The target is a glycoside hydrolase family 5 domain-containing protein from Mesangiospermae.

Target sequence: MVKGAETVHAANPDVLVILSGLNFDKDLSFIQKRQVNVTFKEKLVFEAHWYGFTDGEAWVNGNPNQVCGQVAGNFMRTSGFLVNQGWPLFISEFGVDLRGTNINDNRYLNCFLTVAAEHDLDWALWTLVGSYYFRQGVVGMEEFYGILNWDWSQVRNLTFLNRISSLQLPFRGNTL

Starting minibinder sequence: MIRIIFRINSPLSEIAEEVRKPLREIRRSLFGEDSEDFFDEFLMEHIRNSALLFRRSRERSYEVLLDFDFS

Predicted complex (target, then binder):
Amino acid sequence: MVKGAETVHAANPDVLVILSGLNFDKDLSFIQKRQVNVTFKEKLVFEAHWYGFTDGEAWVNGNPNQVCGQVAGNFMRTSGFLVNQGWPLFISEFGVDLRGTNINDNRYLNCFLTVAAEHDLDWALWTLVGSYYFRQGVVGMEEFYGILNWDWSQVRNLTFLNRISSLQLPFRGNTL
Amino acid sequence: MIRIIFRINSPLSEIAEEVRKPLREIRRSLFGEDSEDFFDEFLMEHIRNSALLFRRSRERSYEVLLDFDFS
């Protein structure tokens, strides 16, 4: 991966190179064992995914504050340490089923949003579209992680959008 | 694959309508100014991935990423 990044940068010095983690783009801990020695450190960005379902049954069984401490600690060990080392990191995917049927999604989401705010991370919500029509003329698939409904005419979950918008303005999220 | 990123400065409650504006522009660019609305559905059918990007330093704005795969 590092050698590939050097090749891309040598050919295109102004291009931002994004390095992805292991384990479905969740775990960047291999970077701690292997020093990243690139000639263009200012153009290198790391990315990670963070979904609640990758935390196993922790959100179901535990005290939410204790679980968040454990999950945030694991995030710092696997990806977040890069921020402390001065590397740019963003969360390239996070999300929940927007029908609101899983109460543990709120526990995950509160934790994620708090950690992202604490470390001033940029993040991308997966996903915008509410359906996939990539079939040969047959019935499409509904994507319940999608902000838009099936035909893109309406927002599926405005309450969710209001929650995530609070992090775009951190001083508002902690309004005095 | 074609990746398009555009910024929206409207409230998130209006995102459904605000996404349709750039989609119509893409349709017109690919299929002509007089192209029929069903080409919007054609574009929607070829979206492989999408995301809503937030940058914490920006107020009242967010970016939409759409990945089209016409293969």

All structures here are computed rather than measured, so every effect on binding is a prediction.

## Position 44

Would M44Q make predicted binding worse or better? Neither. In the binder's second helix, M44 packs against the target's W152. Glutamine keeps that contact, packs on the target's Y133, and hydrogen-bonds to its S131 and the backbones of Y133 and W150. The new bonds may only repay the cost of taking a polar group out of water. Methionine stays.

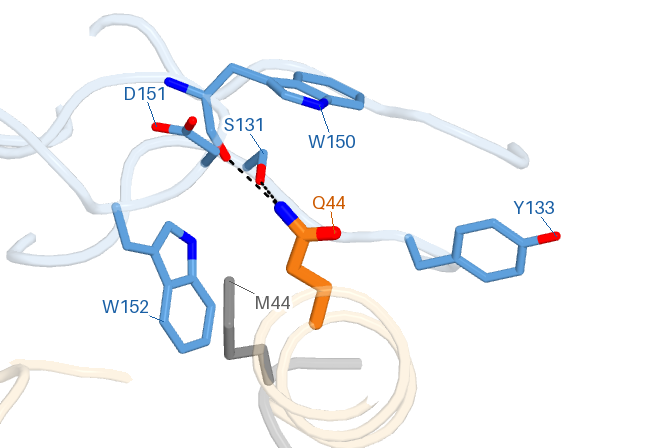
M44Q near the target's S131, Y133, W150 and W152, with the old side chain in gray, the new one in orange and target residues in blue. In every panel, a dashed line is a polar contact in that particular model; the text follows the consensus of the predictions, so the two can differ.

## Position 53

Does the L53V mutant outperform the starting design in predicted binding? Yes, it does. On the binder's second strand, L53 rests against the target's A124, whereas valine packs on its F90. Valine branches close to the backbone and favors strands, so it may steady a segment that pairs with the target's own strand. L53V is carried forward.

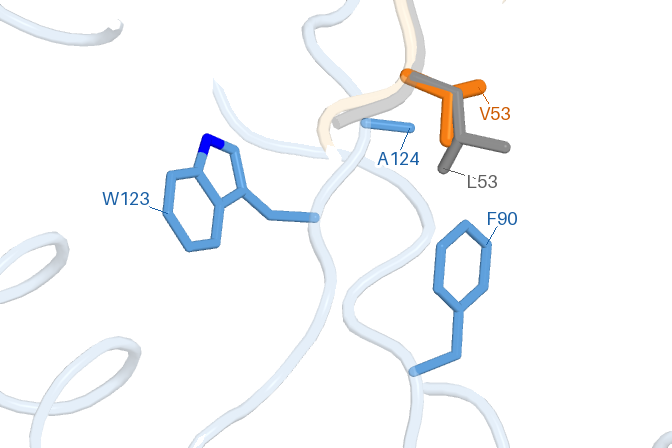
L53V beside the target's F90, W123 and A124.

## Positions 13 and 62

Does S13F/Y62T reduce the binder's predicted hold on the target? Yes, severely. Beforehand, the binder's loop residue S13 only grazes the target's V155 and L158, and Y62, on the third strand, grazes its S165 and Q168. The mutant has no reliable pose to inspect. Either the added bulk at 13 or the lost ring at 62 could be responsible, and both substitutions are dropped.

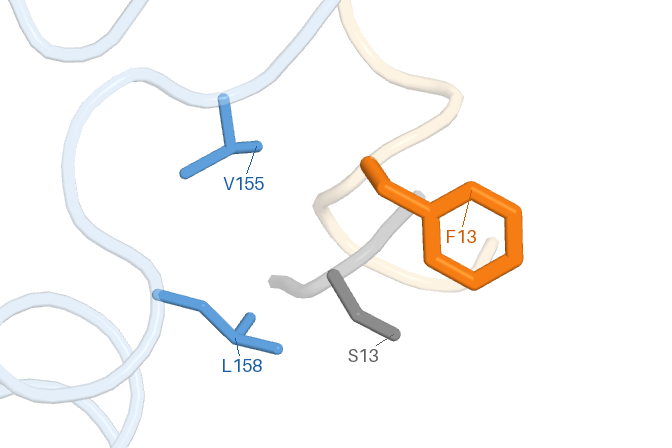
S13F with the target's V155 and L158.

## Position 51

Would A51Q be worth keeping? Yes, predicted binding improves. Alanine, on the binder's second strand, scarcely reaches the target. Glutamine packs along the target's A124, L125 and W126 and hydrogen-bonds to the backbones of its S92 and A124. Next door, the binder's S50 gains a backbone bond with the target's L128. The longer side chain seems to fill unused space while finding partners for its amide. A51Q joins L53V.

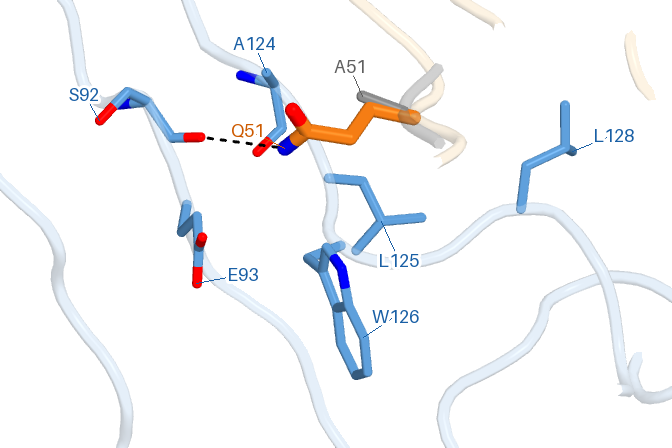
A51Q among the target's S92, A124, L125 and W126.

## Position 54

Is F54G expected to weaken binding or strengthen it? It does neither. The binder's F54 pairs through its backbone with the target's W123 and lays its ring against W123 and Q168. Glycine loses the packing but keeps the backbone bond, while the binder's L52 picks up contact with W123. This suggests that strand pairing matters more here than the ring. With nothing gained, F54 remains.

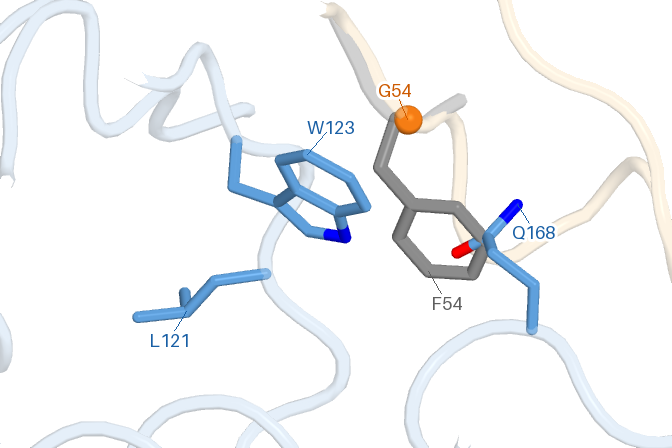
F54G next to the target's W123 and Q168.

## Position 47

Does I47E beat the best design so far in modelled binding? No, it falls far short. I47, in the loop before the binder's second strand, packs against the target's Y132 and W152. With glutamate, no dependable pose emerges. A likely reason is that a charge gives up water beside these aromatic rings and gets little in return. Isoleucine is retained.

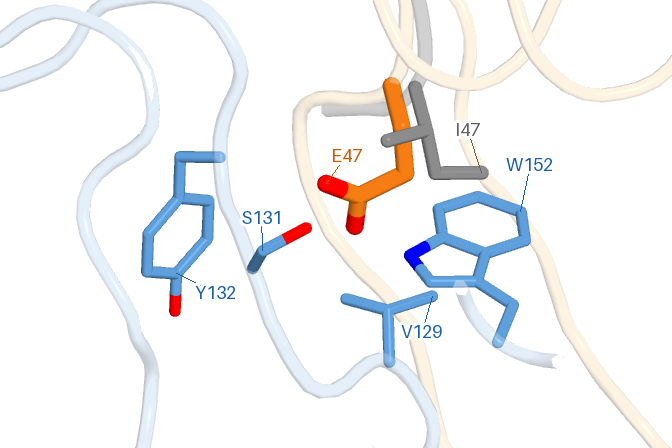
I47E near the target's V129, Y132 and W152.

## Position 64

Does V64L loosen the predicted grip? Yes, drastically. V64, on the binder's third strand, packs against the target's L128, and the leucine mutant cannot be placed with confidence. Both side chains are hydrophobic, so the trouble is probably shape: leucine is longer and less suited to a strand. Valine stays.

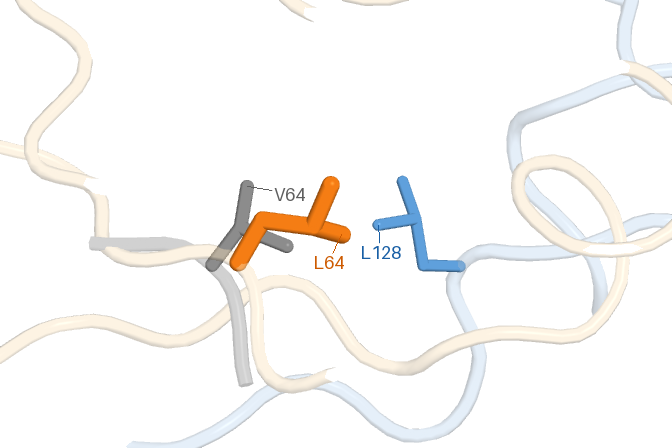
V64L beside the target's L128, with the mutant laid onto the earlier design's pose.

## Position 43

If L43Q were adopted, would it earn its place? No, predicted binding declines. L43, in the binder's second helix, only brushes the target's W152, while glutamine actually packs against it. The contacts therefore do not explain the decline, though leucine may help hold the binder itself together. The substitution is set aside.

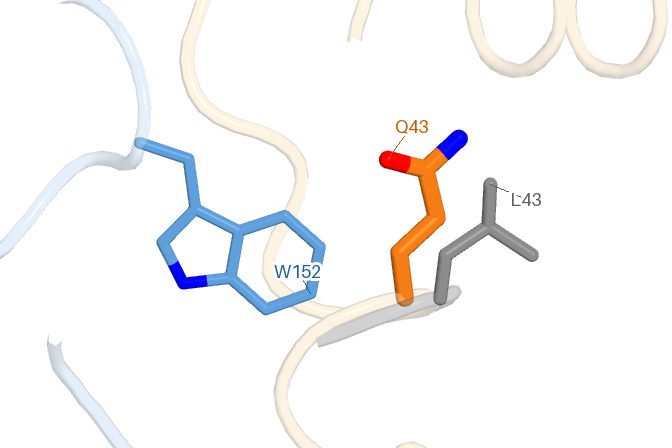
L43Q with the target's W152.

## Position 19

Would V19T make the modelled binding worse or better? Much worse. In the binder's first helix, valine and threonine alike make only glancing contact with the target's L128. Farther away, the binder's S50 loses hydrogen bonds to the target's L128 and Y132, although M44 and L12 gain contacts. Replacing a methyl with a hydroxyl may disturb the hydrophobic packing that positions the second strand. V19 is kept.

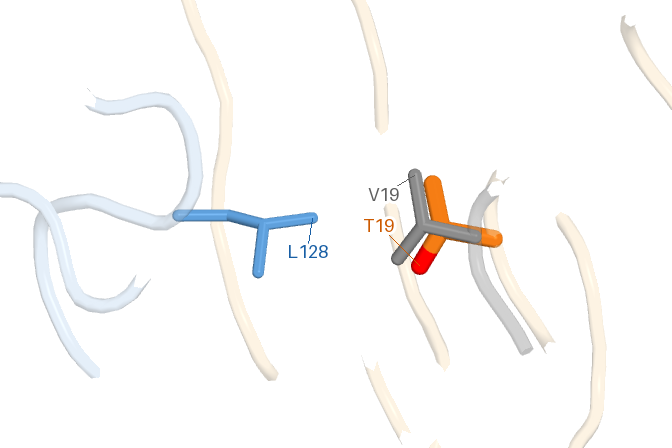
V19T near the target's L128.

## Position 52

Is the L52F mutant predicted to outperform the best design so far? No, it does far worse. Both residues pair with the backbone of the target's L125 and pack on L125 and I147. The losses lie elsewhere: the binder's S50 gives up its backbone bond with the target's L128, and Q51 its bond to the target's A124. The larger ring plausibly nudges the second strand out of place. Leucine remains.

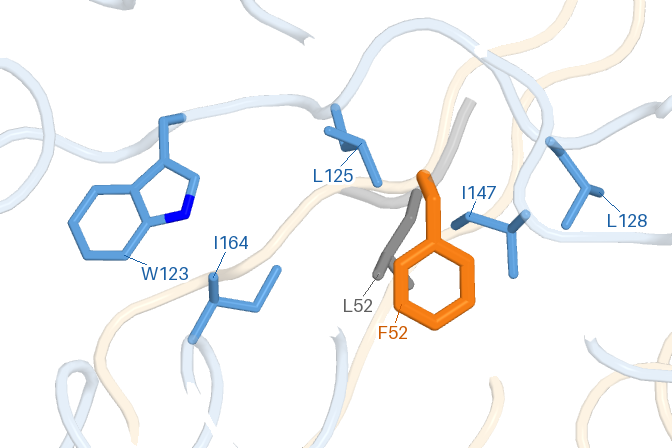
L52F among the target's L125, L128 and I147.

## Position 15

Does I15F weaken the computed hold on the target? Yes, greatly. I15, in the binder's first helix, packs on the target's L128, and phenylalanine reaches its L148 and W152 as well. But the whole pose shifts. Despite gains around binder positions 54 to 56, the binder's L12, M44 and S50 lose contacts with the target's I164, W150 and Y132, respectively. The ring apparently fits only by displacing the binder, and it is not adopted.

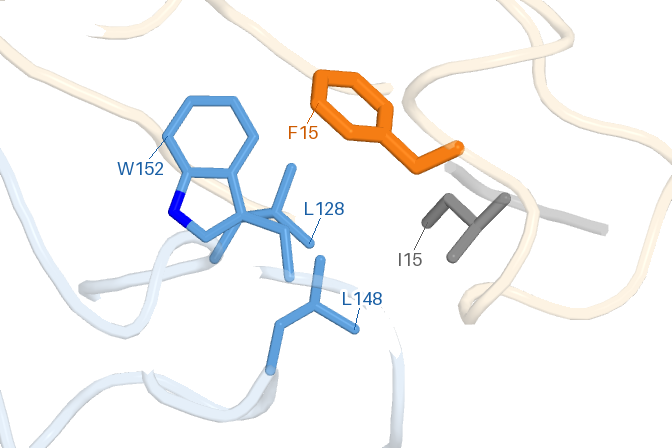
I15F with the target's L128, L148 and W152, showing the old binder laid onto the new pose.

## Positions 16 and 59

Would A16V/E59K be worth adopting? Yes, binding is predicted to improve. In the binder's first helix, A16 packs on the target's Q154, and valine extends that contact to S153. In a binder loop, E59 has no steady partner, whereas lysine packs on the target's L169, presumably through its hydrocarbon stem.

The binder's S10, P11 and L12 also gain contacts with the target's Q168, F171 and S165, while I15, L52 and F54 shed some packing. Neither substitution is tested alone, so the credit belongs to the pair, and both are carried forward.

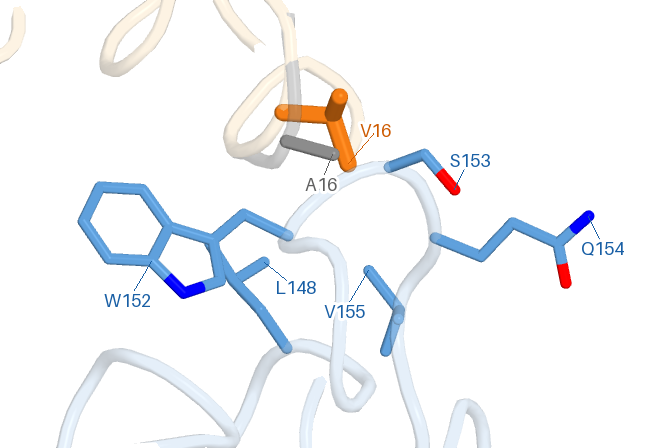
A16V beside the target's W152, S153 and Q154.

## Position 20

Should we expect R20Y to hurt binding or help it? It hurts badly in the prediction. In the binder's first helix, arginine lightly touches the target's W152 and S153, and tyrosine is just as marginal against D151 and W152. Although other contacts appear, those just gained by the binder's S10, P11 and L12 vanish. The local contacts do not show why, but a flexible, positive side chain may suit the neighborhood of the target's acidic D151. Arginine stays.

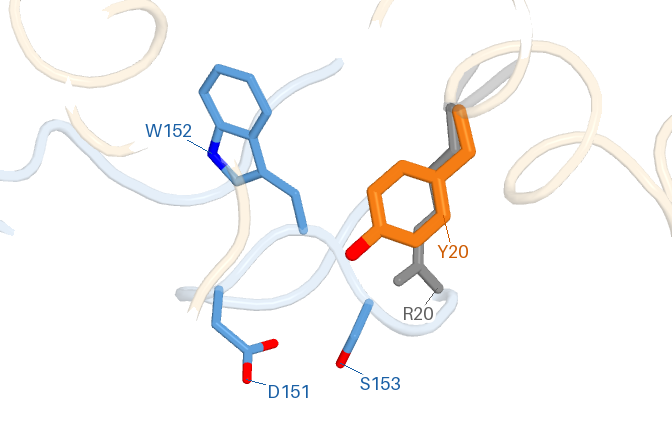
R20Y near the target's D151, W152 and S153.

## Position 44 in a new setting

Does M44Q, added to the best design so far, improve predicted binding? No, the two perform alike. The binder's M44 now packs against the target's V139, W150, D151 and W152. Glutamine keeps only the W152 contact and adds a hydrogen bond to the target's S131. As before, polar bonding and hydrophobic packing seem to be an even trade here, and methionine is retained.

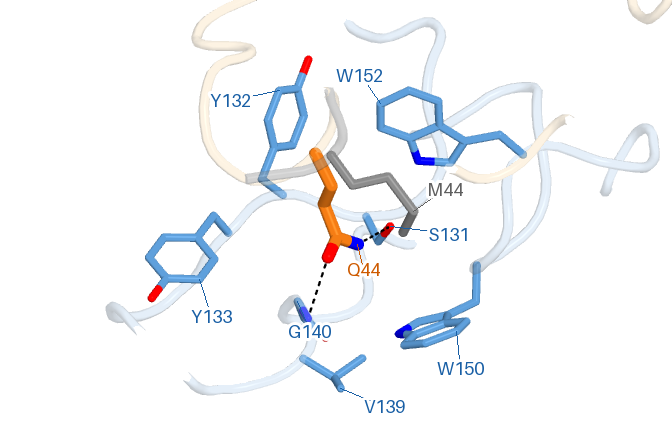
M44Q among the target's S131, V139, W150 and W152.

## Position 62

Does Y62S reduce the predicted hold? Yes, sharply. By now the binder's Y62 packs against the target's W123, I164 and Q168 and hydrogen-bonds to the backbone of I164. Serine has a hydroxyl but neither the reach nor the surface of tyrosine, and the mutant yields no trustworthy pose. Losing the ring could also account for the S13F/Y62T result, though that does not clear S13F. Tyrosine stays.

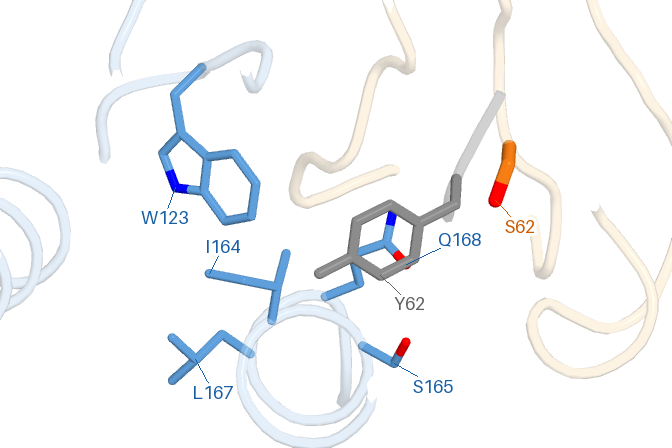
Y62S beside the target's W123, I164 and Q168.

## What this target wants

The best design overall carries A16V/A51Q/L53V/E59K. It has a confidently modelled interface and is predicted to bind far better than the starting design.

Final sequence: MIRIIFRINSPLSEIVEEVRKPLREIRRSLFGEDSEDFFDEFLMEHIRNSQLVFRRSRKRSYEVLLDFDFS

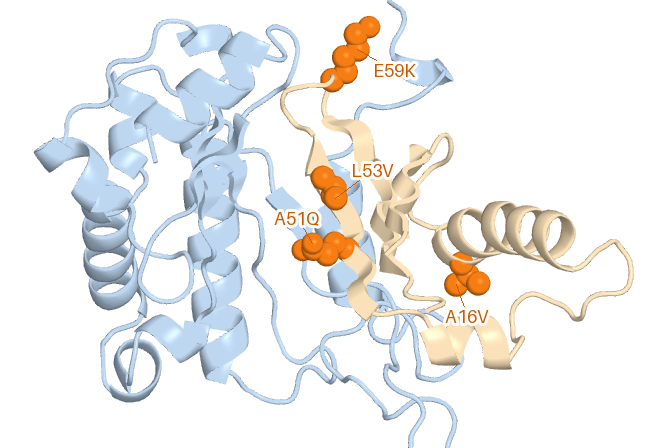
The whole final complex, with the target in pale blue, the binder in pale orange and the side chains that differ from the start as orange spheres.

The predictions favor a binder whose second strand pairs with the target's backbone, through binder positions 50, 52 and 54 against the target's L128, L125 and W123. Along that strand, they favor glutamine at 51 to reach backbone partners, leucine at 52 and compact valine at 53, while the ring at 54 appears dispensable. The binder's N49, S50 and R55 add polar links to the target's W126, T127 and D122, though their importance is untested.

Around the strand, the models prefer well-fitted hydrophobic side chains: isoleucine at binder position 47 against the target's Y132 and W152, valine at 64 against its L128, and tyrosine at 62 against its W123 and I164. Valine at 16 and lysine at 59 are favored together, and position 44 accepts methionine or glutamine.

The changes to avoid, by these predictions, are extra bulk at binder positions 15, 52 and 64, a negative charge at 47, polar replacements at 19 and 43, tyrosine for arginine at 20, and a small side chain at 62. Even a residue that hardly touches the target can matter, and added contact seems to help only when the rest of the interface can accommodate it.